User: My target is the immunoglobulin super DCC subclass member from Perkinsus chesapeaki, possibly just one domain of it.

Target sequence: MRVIIVTAALTAALAGQCSPSDEAFWKKYGVHFSNFMAGCVMTNLGQKASIEQCMKNDKHWALSAGCTDCFATFGACTFPKCFTTCSTYGVGDKRCWDCNINTPCPQALYDCTGYGLSQLPPNQTGTEDHLPDMRLML

Starting minibinder: MNLAVKAILAFLEFLGIKPSTDKDADKAKKDLEEGPESDKDSEKLEKDFMKEMKDFKQNGGTFDFKLKSSKGNEVEFRKTN

Backbone model:
């Protein structure tokens, strides 16, 4: 009987790596989540494994391993693509946000997490308050 | 305007890596930022900078990076783990 196997495969294909518990965590911390993640990206030069370890080193870090991987992958994707723009103008500048949104990195984050733009951690600079916030506390 | 230079200088400031040269650092930074920009030279500069930063991050030791303007002004950044 193969019916259960097909149903399980379809369910897995629809689920992202982040859970409602993960969502509750990033919503609780809001912009602080985004600022902390961006700090880990910048100080680790966009290197995925180091970003992931940096985030996990925070004693309050409560994202699941798969969900953590999604955000570390996003940082590793966007850092080399937007370094010049974001460092020149600041991570809070609209030009930095425009660079990030015009890469494939945000769509890969939506696919990896299973969450859309309006549900992800708040606030890149610019007109969209719901975007992941790449600003650093410099 | 040299955006690659501006990005590198701003990034070093973010990391707290200050110029090791005491005199004329601000003048050299200004000369460098206002200098002509070549796409090929800018790509090489960013590549070299990132290589040095990654090597320093991974292996420790000394980060040592110099920027020299076409006018001969120079700024050096050094950091030791």
């Amino acid at each position: 009987m193969r019916v259960i196997i097909v149903t399980a495969a379809l369910t897995a294909a629809l689920a992202g790596q982040c859970s409602p518990s993960d969502e509750a965590f990033w919503k609780k911390y809001g912009v602080h989540f985004s600022n902390f993640m961006a700090g880990c990206v910048m100080t680790n030069l966009g290197q995925k494994a180091s970003i992931e370890q940096c985030m996990k080193n925070d004693k309050h870090w409560a994202l699941s391993a798969g969900c953590t991987d999604c955000f570390a992958t996003f940082g590793a994707c966007t850092f080399p693509k937007c370094f010049t723009t974001c460092s020149t103008y600041g991570v809070g500048d609209k030009r930095c946000w425009d660079c990030n949104i015009n890469t494939p990195c945000p769509q890969a984050l939506y696919d990896c997490t299973g969450y859309g733009l309006s549900q992800l951690p708040p606030n890149q600079t610019g007109t969209e308050d719901h975007l992941p916030d790449m600003r650093l506390m410099l | 305007m040299n955006l690659a230079v501006k990005a590198i200088l701003a990034f070093l400031e973010f990391l707290g890596i200050k110029p090791s040269t005491d005199k004329d650092a601000d003048k050299a930074k200004k000369d460098l930022e206002e200098g002509p920009e070549s796409d090929k030279d800018s790509e090489k500069l960013e590549k070299d900078f990132m290589k040095e930063m990654k090597d320093f991050k991974q292996n420790g030791g000394t980060f040592d990076f110099k920027l020299k303007s076409s006018k001969g002004n120079e700024v050096e950044f050094r950091k030791t783990n």

How does this 81-residue design sit on the target?

Model: It uses helices 1 and 3. On helix 1, Leu3, Lys6 and Ala7 meet target Thr88, with Ala7 also against Thr84. Binder Phe11 lies among the target's hydrophobic Met42, Leu45, Phe79 and Phe83, while Phe14 covers target Met42 and Thr43, and Leu15 touches the latter.

On helix 3, Glu46 hydrogen-bonds to target Thr84, Phe49 meets target Phe83, and Met50 rests on target Phe79 and Phe83. Binder Met53, Lys54 and Lys57 gather around target Leu45, with Lys57 also hydrogen-bonding to target Asn44.

All structures and effects here are computed, not measured, and come from comparing predicted interfaces. Each mutant is judged against the reference, the best design so far.

User: What do A4N, A10I, F11I and M50N do?

Model: The mutant ranks far lower and has no reliable pose. It replaces Phe11 and Met50, which both cover target Phe79 and Phe83, so lost hydrophobic packing is a plausible cause, although the four effects can't be separated.

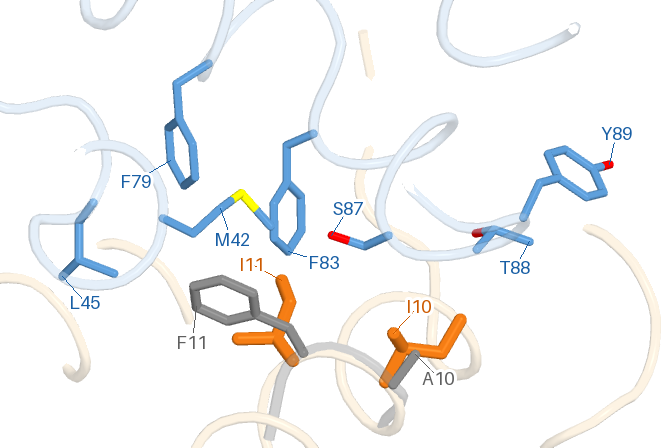
F11I and A10I are overlaid on the reference pose near target Met42, Phe83 and Ser87, with old side chains gray, new ones orange and target residues blue. These views use one predicted model apiece and draw its polar contacts as dashes; the description keeps to bonds found in a majority of the models.

User: What about D22S, D31E, S38D and E46K?

Model: The modelled interaction gets stronger, and this becomes the reference. Positions 22 and 38 in loops and 31 in helix 2 make no lasting target contact before or after. Lys46 reverses the charge but hydrogen-bonds to target Thr84 as glutamate does, since a hydroxyl can partner either. The contacts don't explain the gain.

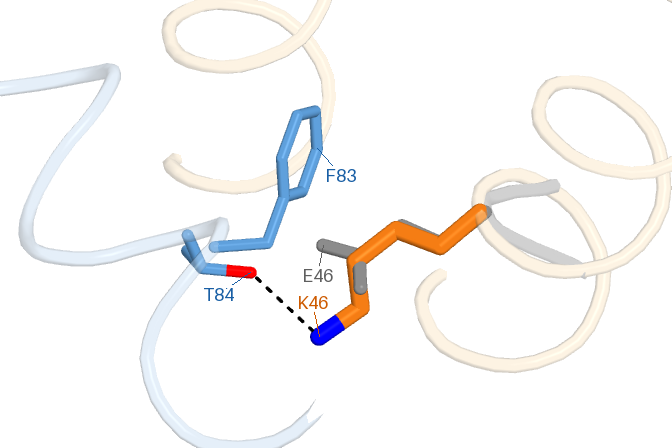
E46K is shown beside target Phe83 and Thr84.

User: How do L3N and F11R fare?

Model: They are predicted to be strongly deleterious, leaving the binder's placement uncertain. Leu3 only grazes the target in the reference, so the likelier problem is a charged arginine where Phe11 meets the hydrophobic patch.

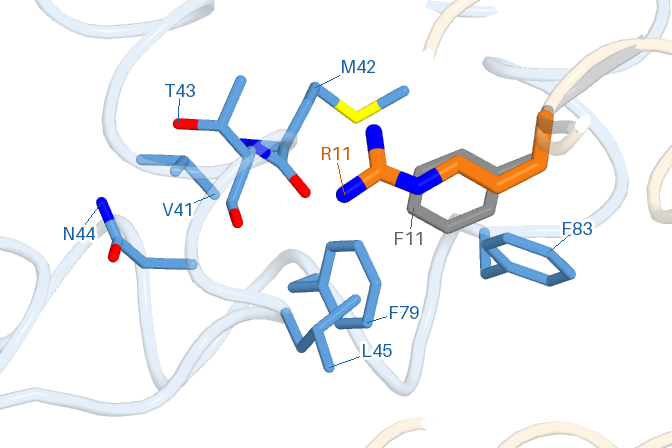
F11R is overlaid on the reference pose among target Met42, Leu45, Phe79 and Phe83.

User: And I8L with A10L, both in helix 1?

Model: This pair ranks much lower, with no dependable pose. Ile8 only brushes target Phe83, and Ala10 target Ser87. Leucine may be too bulky at position 10, but such light contacts offer little explanation.

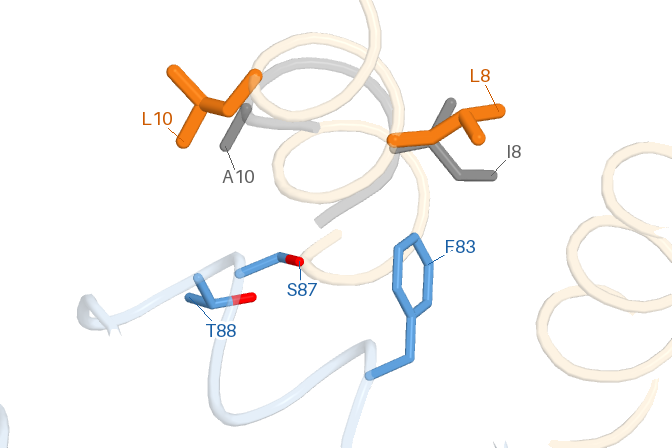
A10L and I8L appear with target Phe83, Ser87 and Thr88.

User: What happens with L9V and F14W?

Model: The mutant ranks higher, and both mutations carry forward. Position 9 has no persistent target contact either way. In the reference, Phe14 rests on target Met42 alone, whereas Trp14 spans Met42 and Thr43, so the larger ring may help by covering more surface. Binder Ala7 and Phe11 also gain backbone hydrogen bonds to target Ser87, while Phe11 loses target Phe79 and Leu15 loses target Thr43.

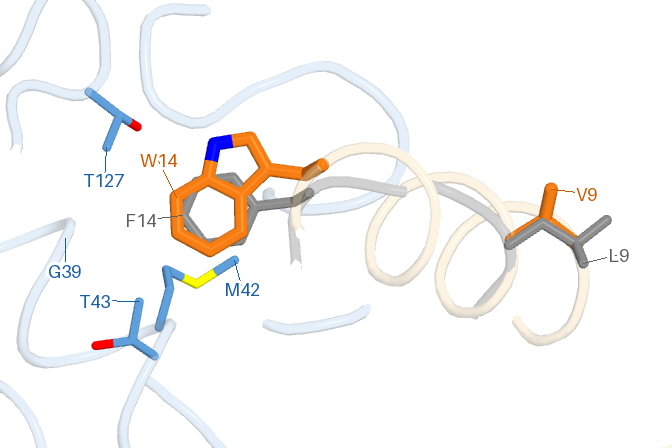
F14W and L9V are shown with target Met42, Thr43 and Thr127.

User: How about A7L, F11Q, K57R and Q58T?

Model: The modelled interaction gets much weaker, and no clear pose emerges. Ala7 sits close against target Thr84, Ser87 and Thr88, where leucine may not fit, and glutamine makes position 11 polar. Binder Lys57's hydrogen bond to target Asn44 is also at risk, so the cause is unresolved.

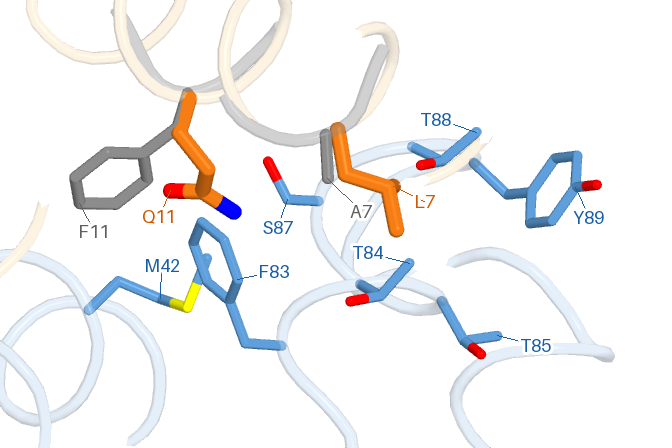
A7L and F11Q are overlaid on the reference pose near target Met42, Phe83, Thr84 and Thr88.

User: What do W14N and M50F do?

Model: Together they rank far lower. Asn14 loses tryptophan's hold on target Met42 and Thr43, and binder Lys54 slips off target Leu45. Phe50 still meets target Phe79 and Phe83, which suggests that the missing ring at position 14 is the larger cost.

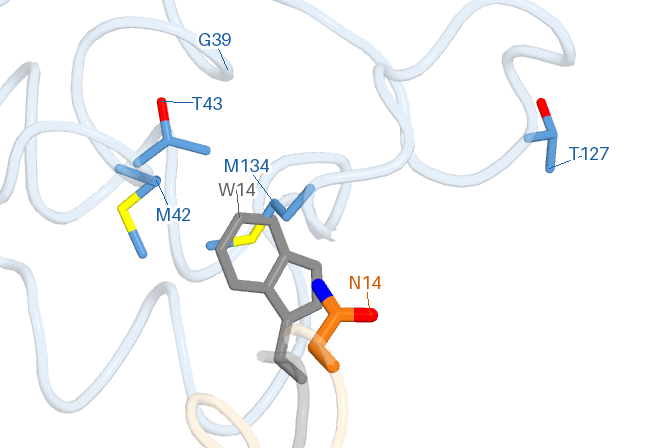
W14N is shown near target Met42, Thr43 and Thr127.

User: And M50N with M53R, in helix 3?

Model: The prediction is strongly deleterious, without a trustworthy pose. Met50 covers target Phe79 and Phe83, and Met53 covers target Leu45. An amide and a charged group are probably poor partners for these oily side chains.

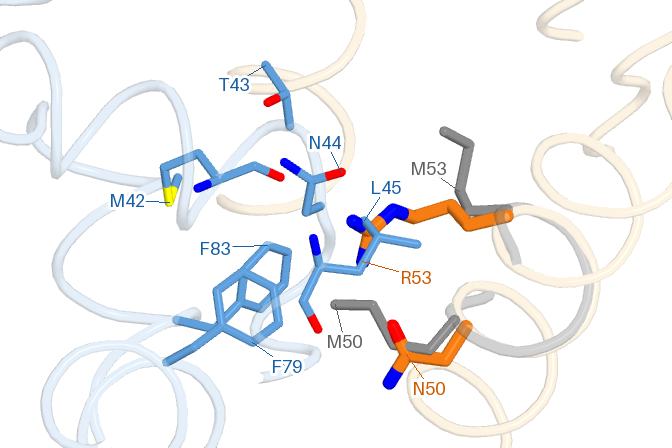
M53R and M50N are overlaid on the reference pose by target Leu45, Phe79 and Phe83.

User: What comes of F49H and K54R?

Model: The mutant ranks lower, so the reference stands. His49 skims target Phe83 as phenylalanine does, and Arg54 keeps lysine's packing against target Leu45 and Gln47. These similar contacts leave the drop unexplained.

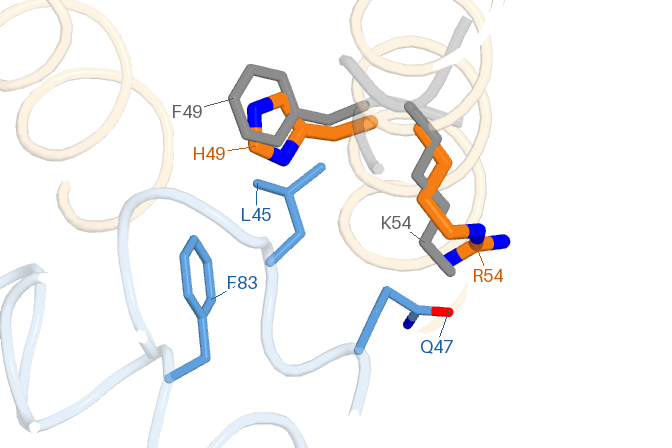
K54R and F49H appear beside target Leu45, Gln47 and Phe83.

User: What about L3F, A7S, F11V and Q58L?

Model: This set ranks far lower and can't be placed reliably. Leu3 and Gln58 are marginal contacts, while Ala7 and Phe11 are central. Valine may be too short to bridge target Met42, Leu45 and Phe83 as the ring does, though its effect isn't isolated.

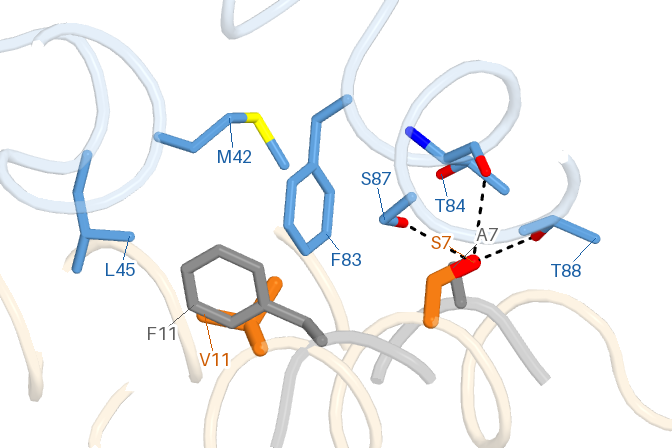
A7S and F11V are shown with target Met42, Leu45, Phe83 and Thr84.

User: How do M53G and K57N turn out?

Model: The modelled interaction becomes far weaker. Gly53, with no side chain, hardly reaches target Leu45, and the shorter Asn57 loses the hydrogen bond and packing with target Asn44. Glycine may also loosen helix 3. Binder Ile8 and Phe49 settle onto target Phe83, evidently without making up the loss.

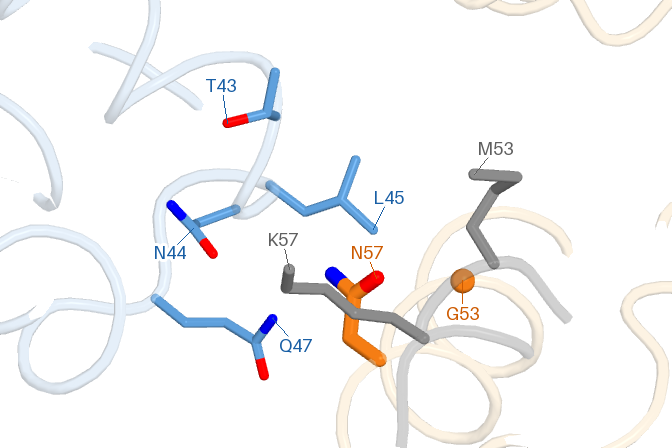
K57N and M53G appear near target Thr43, Asn44, Leu45 and Gln47.

User: And F11H with M50I?

Model: They are predicted to be highly deleterious, and the pose is uncertain. Histidine keeps a ring at position 11, but a smaller, more polar one that may suit target Met42, Leu45 and Phe83 poorly. Branched Ile50 might also lack methionine's reach toward target Phe79.

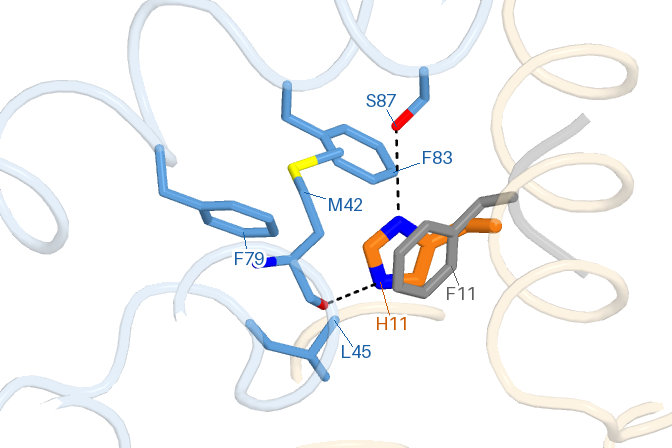
F11H is shown among target Met42, Leu45, Phe79 and Phe83.

User: What do A10Y and W14L do?

Model: The mutant falls far below the reference, with no settled pose. Tyrosine adds bulk where Ala10 just reaches target Ser87, and leucine offers target Met42 and Thr43 less surface than tryptophan. Either could be responsible.

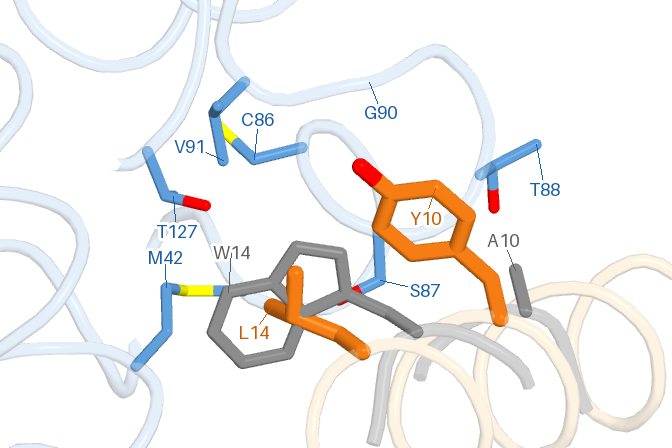
W14L and A10Y appear with target Met42, Ser87 and Thr127.

User: How about A4S and A10M?

Model: These rank much lower, and the new contacts can't be read reliably. The two alanines lightly touch target Thr84 and Ser87, respectively. Their small size may let helix 1 approach closely, but the contacts alone don't establish that.

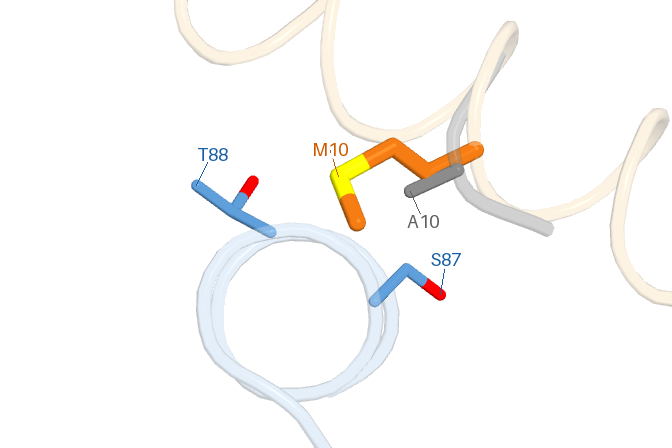
A10M is shown beside target Ser87 and Thr88.

User: And L3V with A10V?

Model: The modelled interaction is much weaker. Yet Val3 gains packing on target Thr84 and a backbone hydrogen bond to Thr88, Val10 still grazes target Ser87, and Lys57 gains a hydrogen bond to the target's Thr43 backbone. The contacts don't account for the loss; valine's poor helix-forming tendency might contribute.

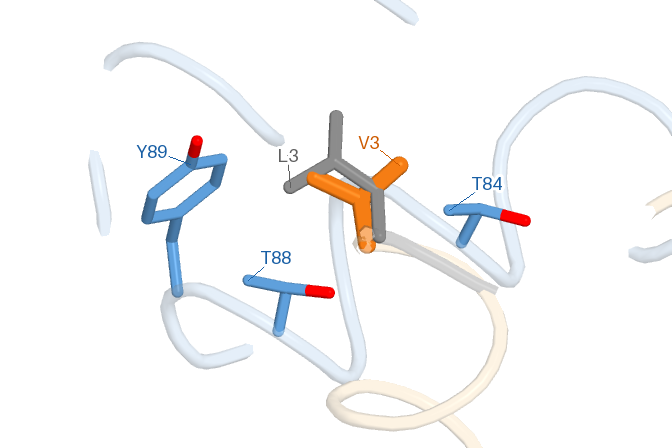
L3V appears near target Thr84, Thr88 and Tyr89.

User: What happens with A7E and A10Y?

Model: The pair is predicted to be strongly deleterious and yields no convincing pose. Both alanines face the target stretch from Thr84 to Thr88, where a charged glutamate and a large ring could crowd helix 1 away.

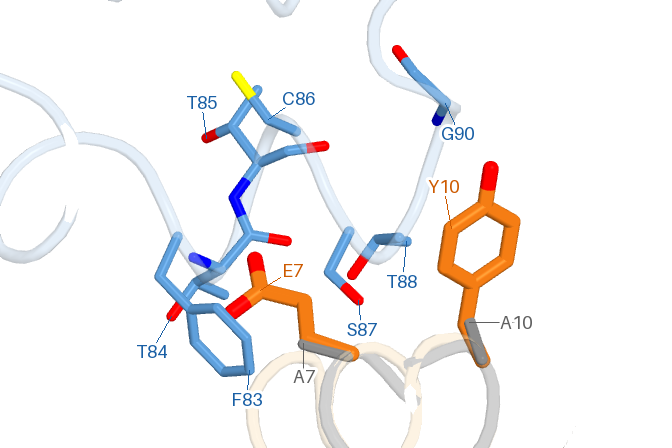
A7E and A10Y are overlaid on the reference pose by target Thr84, Ser87 and Thr88.

User: What about W14L and K57Y?

Model: That mutant ranks far lower, with its placement unresolved. It gives up the broad ring over target Met42 and Thr43 and the amine that can bond to target Asn44, and both losses may matter.

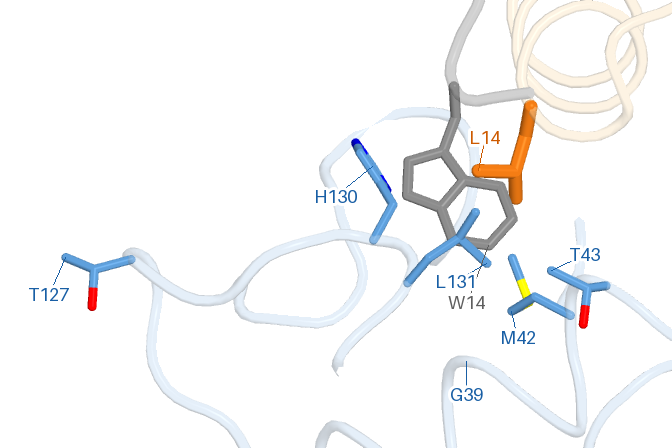
W14L is shown with target Met42, Thr43 and Thr127.

User: How do A10K, F11M, K46F and K54F fare?

Model: The modelled interaction weakens greatly, and there is no reliable pose. Position 10 grows and gains a charge, position 11 loses its ring, and a Phe46 side chain can't hydrogen-bond to target Thr84. With those changes alongside, the fit of Phe54 against target Leu45 and Gln47 can't be judged.

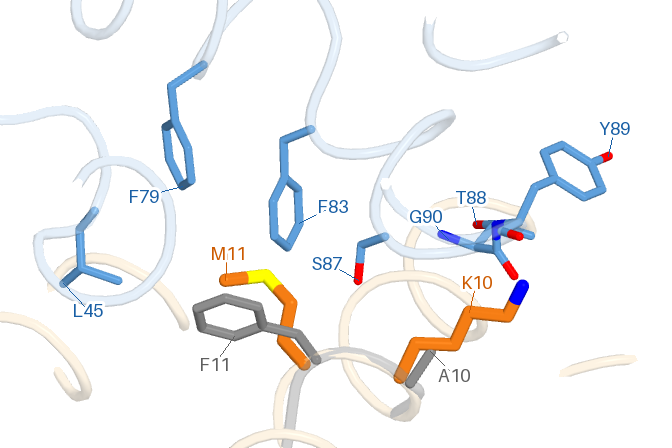
F11M and A10K are overlaid on the reference pose near target Leu45, Phe83 and Ser87.

User: And M1P with K54L?

Model: This pair is predicted to be beneficial and becomes the reference. Position 1, in the terminal loop, makes no sustained target contact as either residue. Leu54 lies against target Leu45 and Gln47 as lysine does, while binder Lys6 loses its packing on target Thr88. An uncharged, hydrophobic side chain plausibly suits target Leu45 better, though proline's share is unknown.

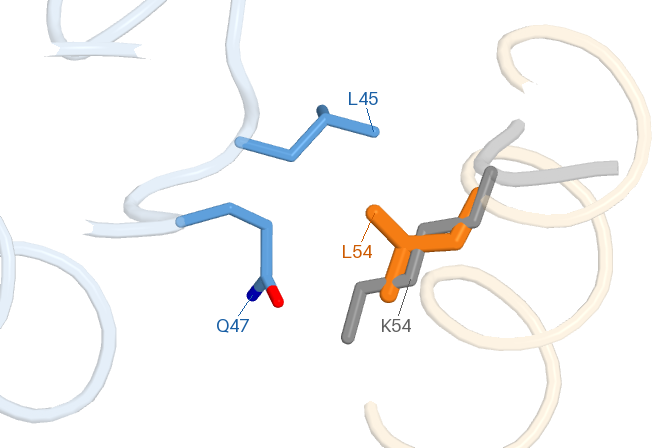
K54L appears beside target Leu45 and Gln47.

User: Which design is best overall?

Model: The one carrying M1P, L9V, F14W, D22S, D31E, S38D, E46K and K54L. It ranks far higher than the start, and its interface is predicted with confidence.

Final sequence: PNLAVKAIVAFLEWLGIKPSTSKDADKAKKELEEGPEDDKDSEKLKKDFMKEMLDFKQNGGTFDFKLKSSKGNEVEFRKTN

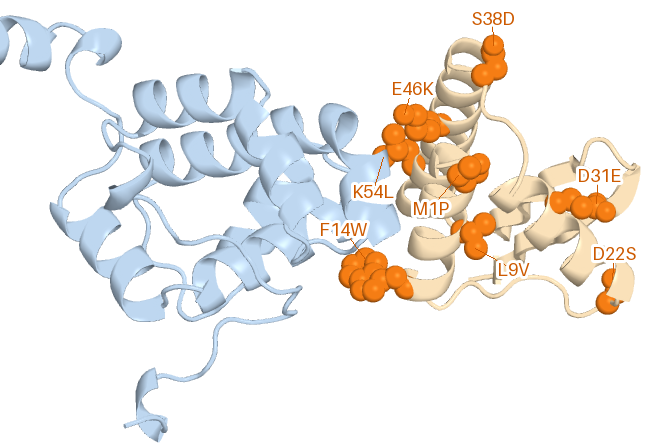
The final complex shows the target in pale blue and the binder in pale orange, with side chains that differ from the start as orange spheres.

User: What does this target want from a binder?

Model: The predictions favor hydrophobic cover over target Met42, Leu45, Phe79 and Phe83, edged with hydrogen bonds. Since the mutations come in groups, the preference at any one position is an inference.

On helix 1, they favor phenylalanine at 11 for the central patch, tryptophan at 14 against target Met42, Thr43 and Thr127, and small alanines at 7 and 10. Binder positions 3, 7 and 11 add backbone hydrogen bonds to target Ser87 or Thr88. On helix 3, they favor flexible Met50 over the target's two phenylalanines, nonpolar Met53 and Leu54 around target Leu45, and lysines at 46 and 57 to hydrogen-bond with target Thr84 and Asn44.

They argue against replacing Phe11 with smaller, polar or charged residues, shrinking Trp14, enlarging Ala7 or Ala10, trading the helix 3 methionines for polar residues or glycine, and giving up Lys57's hydrogen bond.